The binder covers a surface of helices and neighboring strands on a winged helix-turn-helix domain-containing protein from Thermodesulfobacteriota. Aromatic and aliphatic side chains fill the middle of this surface, with lysines and arginines around its edge. The binder is a three-helix minibinder of 63 residues. All structures and changes in binding described here come from computation, not experiment.

Target sequence: MDSKSDRQMNVGLERNTALKALRSARKTSIALATETVKRQRREIQAILGVLEKSSATVPEVSAATGIPSALVLWYVAALKKYGKVAEAEKEEGYFRYRSIALAKESVAEGETT

Starting binder, the first lead: SIDFEELSEETLQKFYDQIIGFINILGIDEDDLDEAIFDILEDIYESEPKEWEDFKKEFMGED

Predicted complex (target, then binder):
């Protein structure tokens, strides 16, 4: 009993074990997620709207949107991972973030009118 | 680093619920979501360490 439990807890990839548990729970969450997705879309768009106007820290975004700062932090980190937000300066424990310019960069033709 | 043994299934479900909207907005592959969650958690811990404890309390439900 002890060795089996210890082996499972020390199977080398605790992260992999956690990922498998998350995948199993995810199936149920997806089936019930319609209102959650609607809320998340609004919140993400609100955060991006703030950051498109100026750089801001997580507490500043939280105050501007009304979204709890822990959730803002989660959203900002995810948006940064997928290239929608970038870190600017960090002072005293807070990064300022800004929207990555979607300047339709180099749409090719790069035209020089 | 993050102690993954402290993450209960309920806590992991909360993180999953908070990223599911990205499937609809960014078109993220479901197979990538599990890894994305952990990458994001590690990034938060590294980039905003002062906020990590409050963030953990909010999502992990610690006393």
């Amino acid at each position: 009993m002890d060795s089996k439990s210890d082996r499972q807890m020390n199977v080398g990839l605790e992260r992999n074990t956690a990922l498998k548990a998350l995948r199993s729970a995810r199936k149920t969450s997806i089936a019930l997620a319609t209102e959650t997705v609607k809320r998340q879309r609004r919140e993400i768009q609100a955060i991006l709207g703030v950051l498109e106007k100026s750089s801001a820290t997580v507490p500043e975004v939280s105050a501007a949107t009304g979204i709890p700062s822990a959730l803002v932090l989660w959203y900002v980190a995810a948006l940064k991972k997928y290239g929608k937000v970038a870190e600017a300066e960090k002072e005293e424990g807070y990064f300022r973030y800004r929207s990555i310019a979607l300047a339709k960069e180099s749409v090719a033709e790069g035209e020089t009118t | 680093s993050i102690d993954f043994e402290e993450l209960s299934e309920e806590t992991l479900q909360k993180f999953y619920d908070q990223i599911i909207g990205f499937i609809n907005i960014l078109g993220i592959d479901e197979d990538d979501l599990d890894e994305a969650i952990f990458d994001i958690l590690e990034d938060i811990y590294e980039s905003e360490p002062k906020e990590w404890e409050d963030f953990k309390k909010e999502f992990m439900g610690e006393d």

## Asp34Glu/Glu51Leu

For the Asp34Glu/Glu51Leu variant, predicted affinity rises relative to the starting binder. In the binder's third helix, Glu51 touches only target Tyr94, whereas leucine gives up a hydrogen bond there and packs against target Val58, Pro59, Leu73 and Tyr94. In the second helix, Glu34 keeps the salt bridge to target Arg26 but loses the one to Arg23. The added hydrophobic packing is a plausible cause, though neither replacement is tested alone. This variant becomes the current lead.

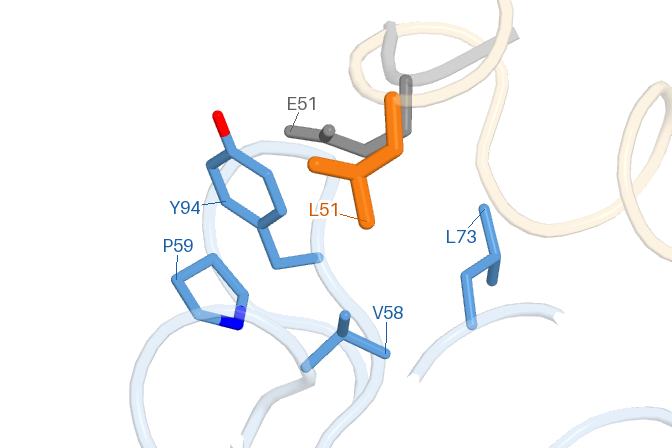
Glu51Leu, with the old side chain in gray, the new one in orange and target Val58, Pro59, Leu73 and Tyr94 in blue. Each close-up shows one of several predicted models, with close polar atoms joined by dashes; a bond that most other predictions lack is treated as absent in the text.

## Asp17Asn

No effect on affinity is expected from Asp17Asn. This first-helix residue hydrogen-bonds to target Gln40 through backbone both before and after, which may explain why its charge matters little. The lead is unchanged.

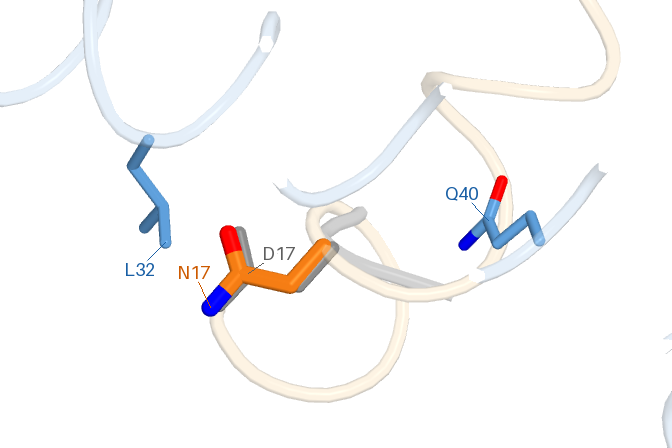
Asp17Asn near target Leu32 and Gln40.

## Glu34His/Glu48Ala/Phe55Pro

Glu34His/Glu48Ala/Phe55Pro hurts predicted binding severely, and the complex cannot be modelled reliably. In the lead, the binder's loop residue Glu48 hydrogen-bonds to target Tyr97 and the backbone of Phe95, while binder Phe55 rests on target Ala70, Leu73 and Trp74. Alanine cannot form those bonds, proline tends to break helices, and histidine lacks the negative charge that pairs with target Arg26. Any of these could contribute.

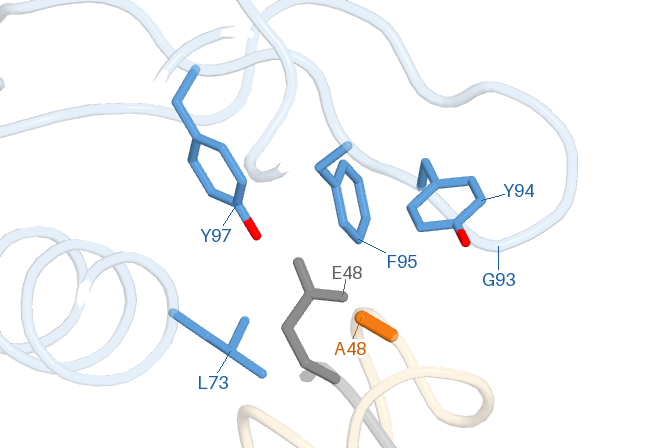
Glu48Ala beside target Leu73, Phe95 and Tyr97.

## Ile40Val/Phe55Tyr

When introduced into this binder, Ile40Val/Phe55Tyr impairs modelled binding. In the second helix, the shorter valine still meets target Trp74, Ala77 and Ala78 but no longer reaches Lys81. Binder Tyr55 loses target Leu73, and binder Lys50 loses its hydrogen bond to the target's Glu92 backbone. A smaller side chain and an added hydroxyl may each loosen the fit on this nonpolar patch.

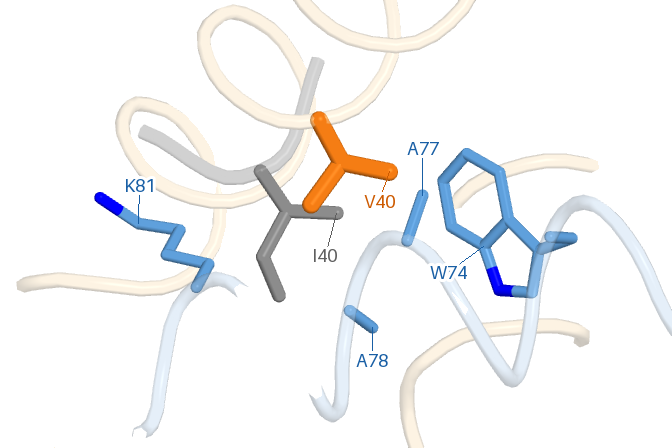
Ile40Val against target Trp74, Ala77, Ala78 and Lys81.

## Leu12Met/Ile20Asn/Glu48Asp

The Leu12Met/Ile20Asn/Glu48Asp variant looks like a worse binder than the current lead in the predictions. The two first-helix positions have little hold on the target before or after. The clearer change is at binder position 48, where aspartate keeps the charge but loses both hydrogen bonds, to target Phe95 and Tyr97. Being one carbon shorter, it probably cannot reach them.

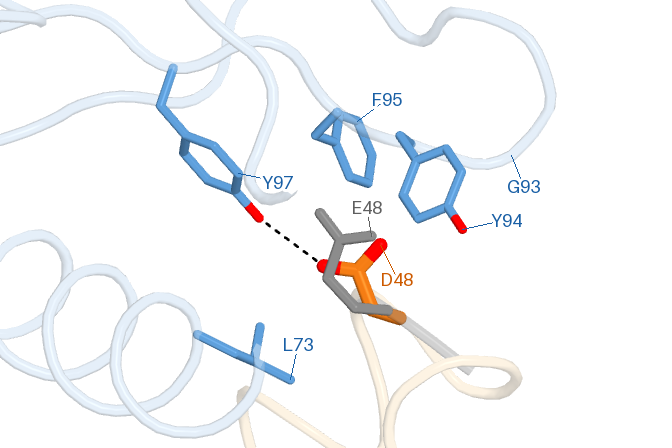
Glu48Asp facing target Leu73, Tyr94, Phe95 and Tyr97.

## Glu30Tyr/Ile44Trp/Glu48Ile

With Glu30Tyr/Ile44Trp/Glu48Ile, computed affinity falls far below the lead's, and no dependable bound structure emerges. Binder Ile44 normally fits against target Leu73, Trp74 and Ala77, where tryptophan may be too bulky. Isoleucine at binder position 48 has no polar group for the target's strands. Binder Glu30, in a loop, contacts target Arg26 through a backbone hydrogen bond, so its replacement is harder to interpret.

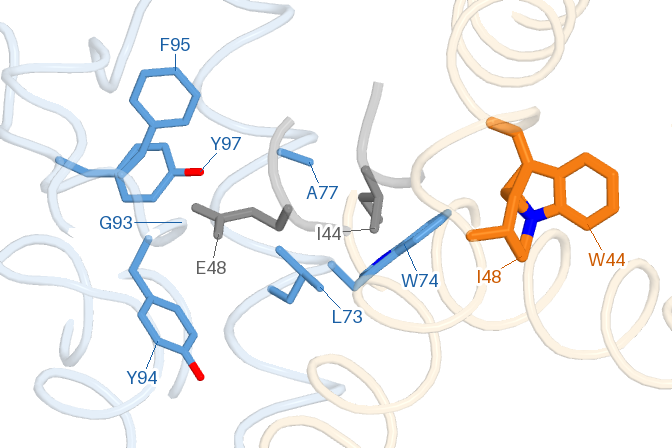
Glu48Ile and Ile44Trp laid onto the earlier design's pose, with target Leu73, Trp74, Ala77, Phe95 and Tyr97.

## Phe22Leu

The predicted effect of Phe22Leu on affinity is beneficial. In the binder's first helix, phenylalanine contacts target Ile44, Tyr75, Ala78 and Leu79, while leucine contacts Gln40 and Tyr75. Nearby, binder Leu26 gains packing on target Ala78. The smaller side chain may let the helix settle more comfortably between the target's helices. This variant becomes the current lead.

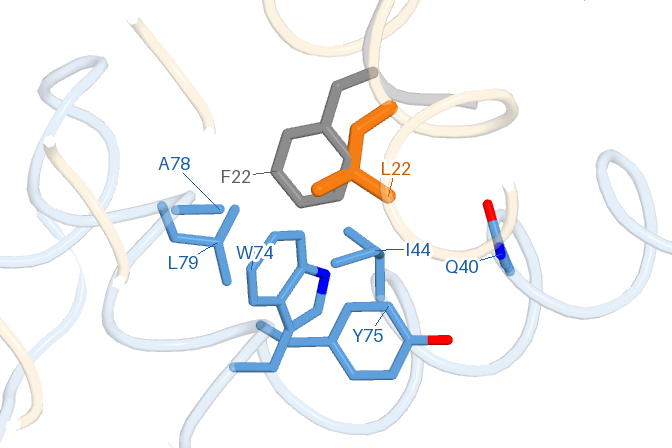
Phe22Leu among target Gln40, Ile44, Tyr75, Ala78 and Leu79.

## Phe15Leu/Glu35Arg/Glu48Arg

Phe15Leu/Glu35Arg/Glu48Arg greatly hurts computed binding. Binder Leu15 still packs on target Trp74, and position 35 goes from grazing the target to no lasting contact. Binder Arg48 bonds to the backbone of target Gly93 but gives up the bonds to Phe95 and Tyr97. Losing these probably matters, and two acid-to-base replacements may also be unwelcome on a surface edged with positive charge.

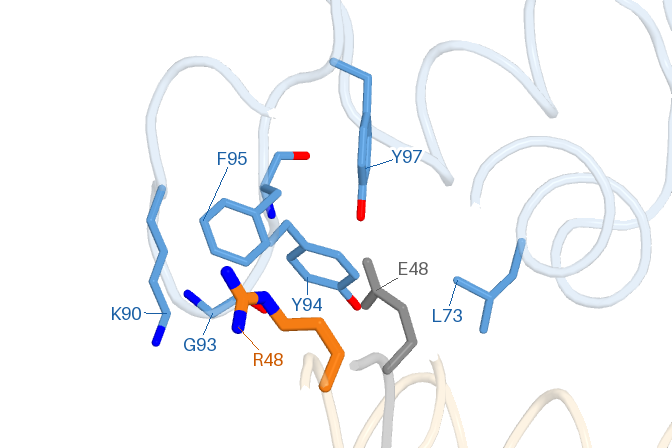
Glu48Arg near target Lys90, Gly93, Phe95 and Tyr97.

## Ile25Glu/Ile28Val

Introducing Ile25Glu/Ile28Val is predicted to impair binding. Near the end of the binder's first helix, Ile25 lies against target Arg41; glutamate instead touches target Ile44 and hydrogen-bonds to Gln45, without forming a salt bridge. In the following loop, binder Val28 keeps its contact with target Tyr82. The new hydrogen bond may not repay the cost of partly burying a charge and trimming hydrophobic surface.

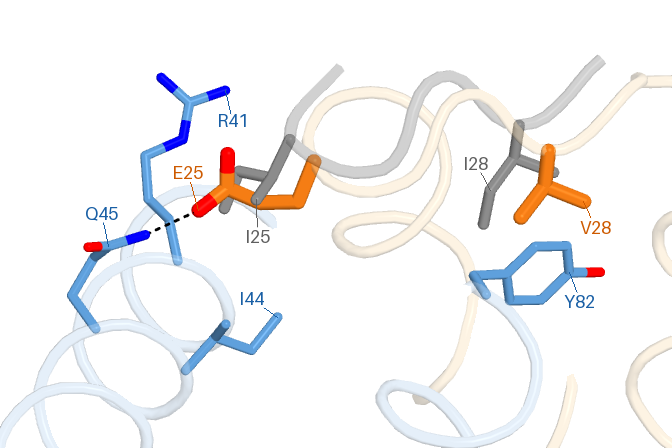
Ile25Glu and Ile28Val with target Arg41, Ile44, Gln45 and Tyr82.

## Glu42Asp/Glu48Asn/Lys50Gln

As modelled, the Glu42Asp/Glu48Asn/Lys50Gln variant looks like a weaker binder than the lead. Binder position 42 stays out of contact. Binder Asn48 keeps the hydrogen bond to target Tyr97 but loses the one to the Phe95 backbone. At the start of the third helix, Gln50 loses the lysine's bond to the target's Glu92 backbone and its packing on Tyr94. Both shorter side chains seem to loosen the hold on the target's strands and loop.

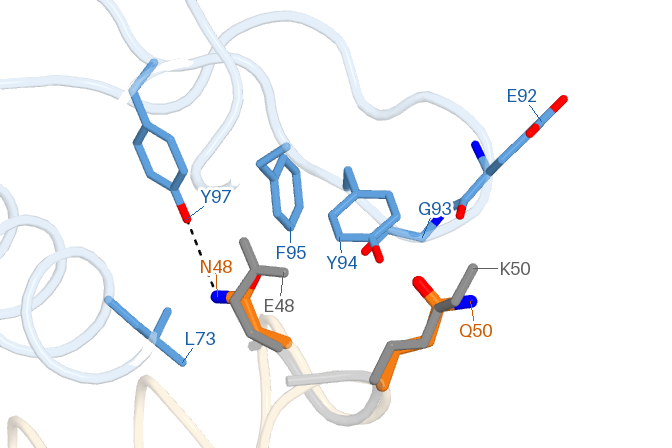
Glu48Asn and Lys50Gln with target Glu92, Tyr94, Phe95 and Tyr97.

## Leu26Ile/Ser47Tyr/Lys50Arg

For Leu26Ile/Ser47Tyr/Lys50Arg, expected affinity falls relative to the lead. Binder Ile26 keeps target Tyr82 but loses Ala78 and Lys84. Binder Arg50 retains the positive charge yet only brushes target Glu92, Gly93 and Tyr94. Tyrosine at the end of the second helix reaches beyond target Phe95 to Lys80 and Glu87, but binder Asp39 loses its salt bridge to target Lys81. Side-chain shape appears to matter even where the chemistry is conserved.

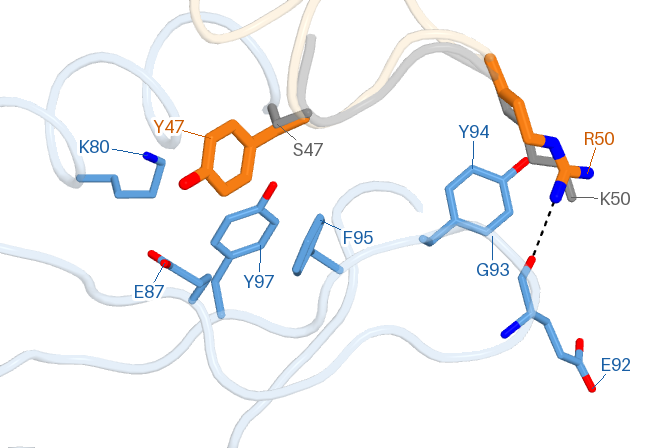
Ser47Tyr and Lys50Arg with target Lys80, Glu87, Glu92, Tyr94 and Phe95.

## Ile19Gly

The computed effect of Ile19Gly on affinity is detrimental. This first-helix isoleucine packs on target Trp74, and glycine leaves no side chain to do so. Binder Leu22 trades target Gln40 and Tyr75 for Trp74 and Ala78, apparently without making up the loss. Glycine may also destabilize the helix.

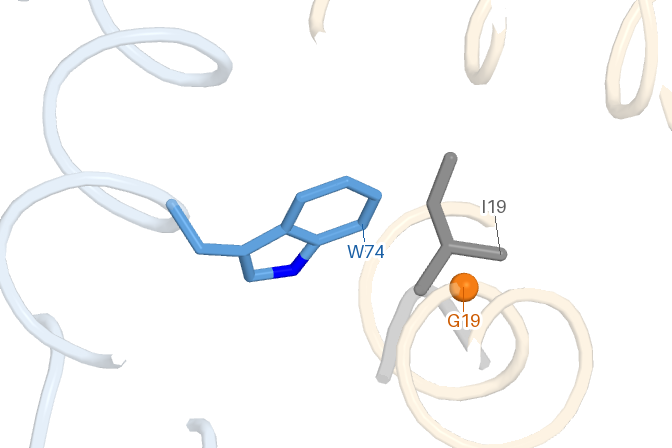
Ile19Gly beside target Trp74.

## Phe4Tyr/Glu5Ser/Asp17Asn

Phe4Tyr/Glu5Ser/Asp17Asn helps predicted binding. In the binder's N-terminal loop, positions 4 and 5 lose their faint contacts with target Ala18 and Glu14. Binder Asn17 keeps the backbone hydrogen bond to target Gln40, and binder Ile20 gains packing on target Thr36. Removing an acid near target Glu14 might help, but the contacts do not clearly explain the gain, and Asp17Asn alone was neutral in an earlier lead. This variant becomes the current lead.

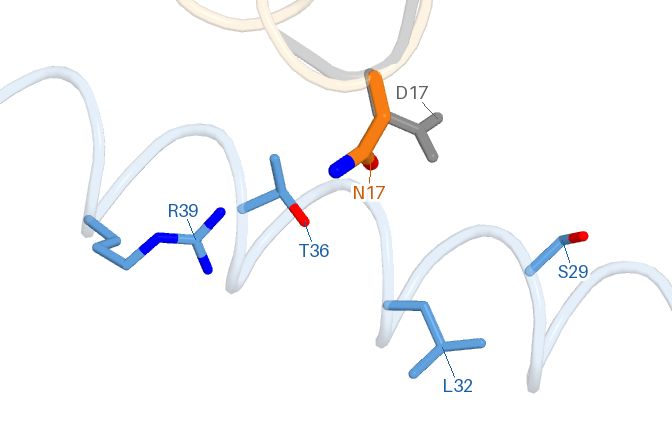
Asp17Asn near target Ser29, Leu32, Thr36 and Arg39.

## Leu22Ile/Ile25Ser/Phe55Leu

In this binder, Leu22Ile/Ile25Ser/Phe55Leu impairs computed binding, and the binder shifts on the target. Binder Ile22 loses target Gln40 and picks up Trp74 and Ala78, while Ser25 offers less surface to target Arg41. Binder Leu55 only skims target Ala70, Leu73 and Trp74, suggesting that the phenyl ring is needed to cover them. The shift makes individual contributions hard to separate.

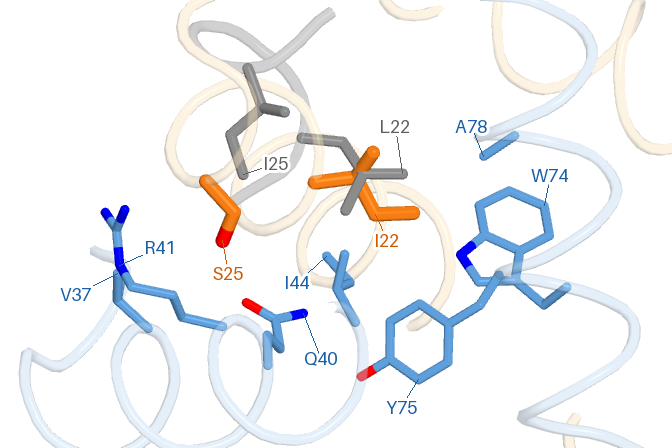
Leu22Ile and Ile25Ser with target Gln40, Arg41, Ile44, Trp74 and Tyr75, the old binder laid onto the new pose.

## Ile28Lys/Glu48Asp

The Ile28Lys/Glu48Asp variant is predicted to be a far worse binder than the lead, and it sits differently on the target. Binder Lys28 still touches target Tyr82 but brings a positive charge close to target Lys84. Binder Asp48 forms a salt bridge with target Lys90 in place of the hydrogen bonds to Phe95 and Tyr97. Charge repulsion and the lost bonds probably both contribute.

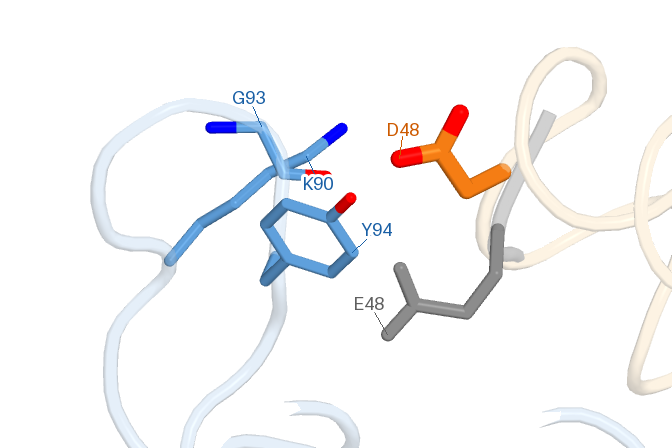
Glu48Asp with target Lys90, Gly93 and Tyr94, the old binder laid onto the new pose.

## Asn17Asp/Ile19Ala/Ile44Val

With Asn17Asp/Ile19Ala/Ile44Val, modelled affinity drops below the lead's. Binder position 17 keeps its backbone hydrogen bond. Binder Ala19 hardly reaches target Trp74, and Val44 keeps target Leu73 but loses Trp74 and Ala77. Binder Leu22 also loses its usual partners. Thinner packing around the target's tryptophan is the likely cause, consistent with Ile19Gly.

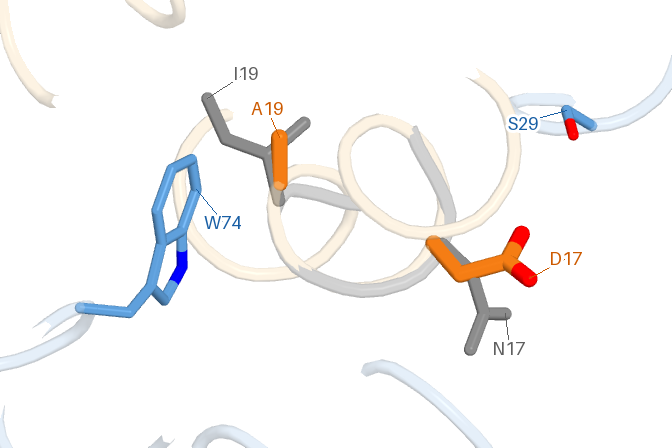
Asn17Asp and Ile19Ala with target Ser29 and Trp74, the old binder laid onto the new pose.

## Leu22Phe

The expected effect of Leu22Phe on affinity is detrimental. The restored ring keeps target Ile44 and Tyr75, adds Trp74 and Ala78, and loses Gln40. Binder Asp3 also comes close to the like-charged target Glu14. Leucine is thus preferred in two backgrounds although phenylalanine touches more residues, which suggests that fit outweighs size here.

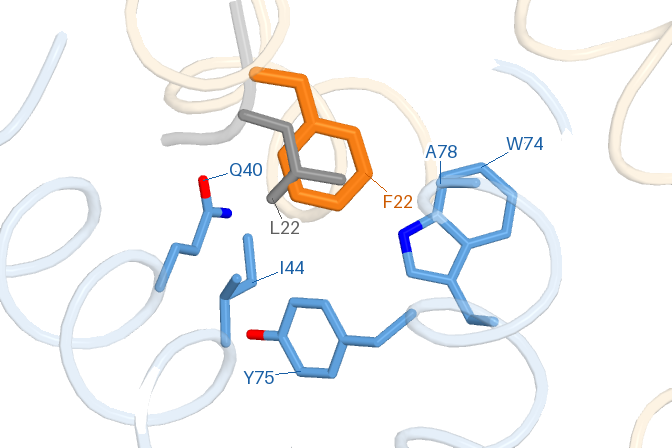
Leu22Phe among target Gln40, Ile44, Trp74, Tyr75 and Ala78, the old binder laid onto the new pose.

## Leu26Arg/Ile40Thr

Leu26Arg/Ile40Thr hurts predicted binding badly. Binder Arg26 hydrogen-bonds to the backbone of target Tyr82 but gives up packing on Ala78 and Lys84. Binder Thr40 keeps target Trp74 and Ala77 but also loses Ala78. Both replacements put polar groups where the target's helix seems to need nonpolar cover, and the arginine adds positive charge to a lysine-rich stretch.

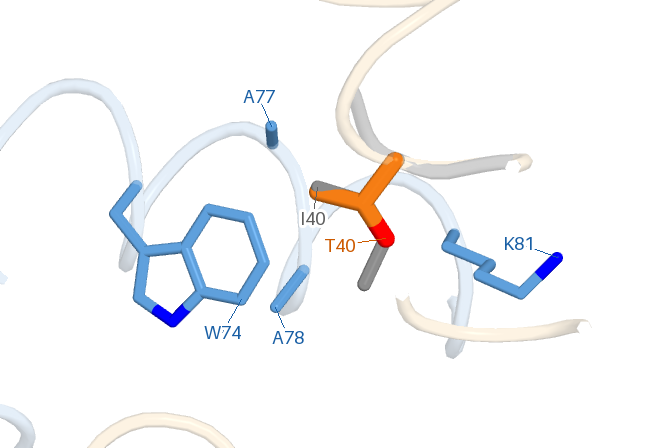
Ile40Thr with target Trp74, Ala77, Ala78 and Lys81, the old binder laid onto the new pose.

## What the predictions favor

The best design carries Phe4Tyr/Glu5Ser/Asp17Asn/Phe22Leu/Asp34Glu/Glu51Leu. It is predicted to bind far better than the starting binder, with a confidently modelled interface.

Final sequence: SIDYSELSEETLQKFYNQIIGLINILGIDEDDLEEAIFDILEDIYESEPKLWEDFKKEFMGED

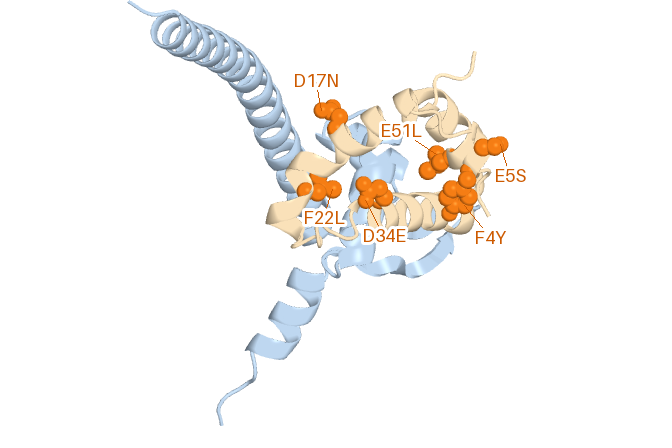
The final complex, with the target in pale blue, the binder in pale orange and side chains that differ from the start as orange spheres.

The predictions favor close hydrophobic cover of the target helix bearing Leu73, Trp74 and Ala78. The binder supplies this with isoleucines at 19, 40 and 44, phenylalanine at 55 and leucines at 26 and 51. At binder position 22, leucine is preferred to phenylalanine, and Ile25 and Ile28 extend the nonpolar face to target Arg41 and Tyr82.

At the target's strands and loop, the predictions favor polar side chains with the right reach: binder Glu48 for the Phe95 backbone and Tyr97, and binder Lys50 for the Glu92 backbone. Every variant replacing either fares worse, though each carries other replacements too. Binder Asp39 and Asp43 complement target Lys81 and Lys80, while position 17 accepts aspartate or asparagine.

The replacements to avoid, mostly inferred from combined variants, are those that shrink the side chains around target Trp74, add polar groups to the hydrophobic face, place positive charge near target Lys84, or put proline or glycine into the contact helices.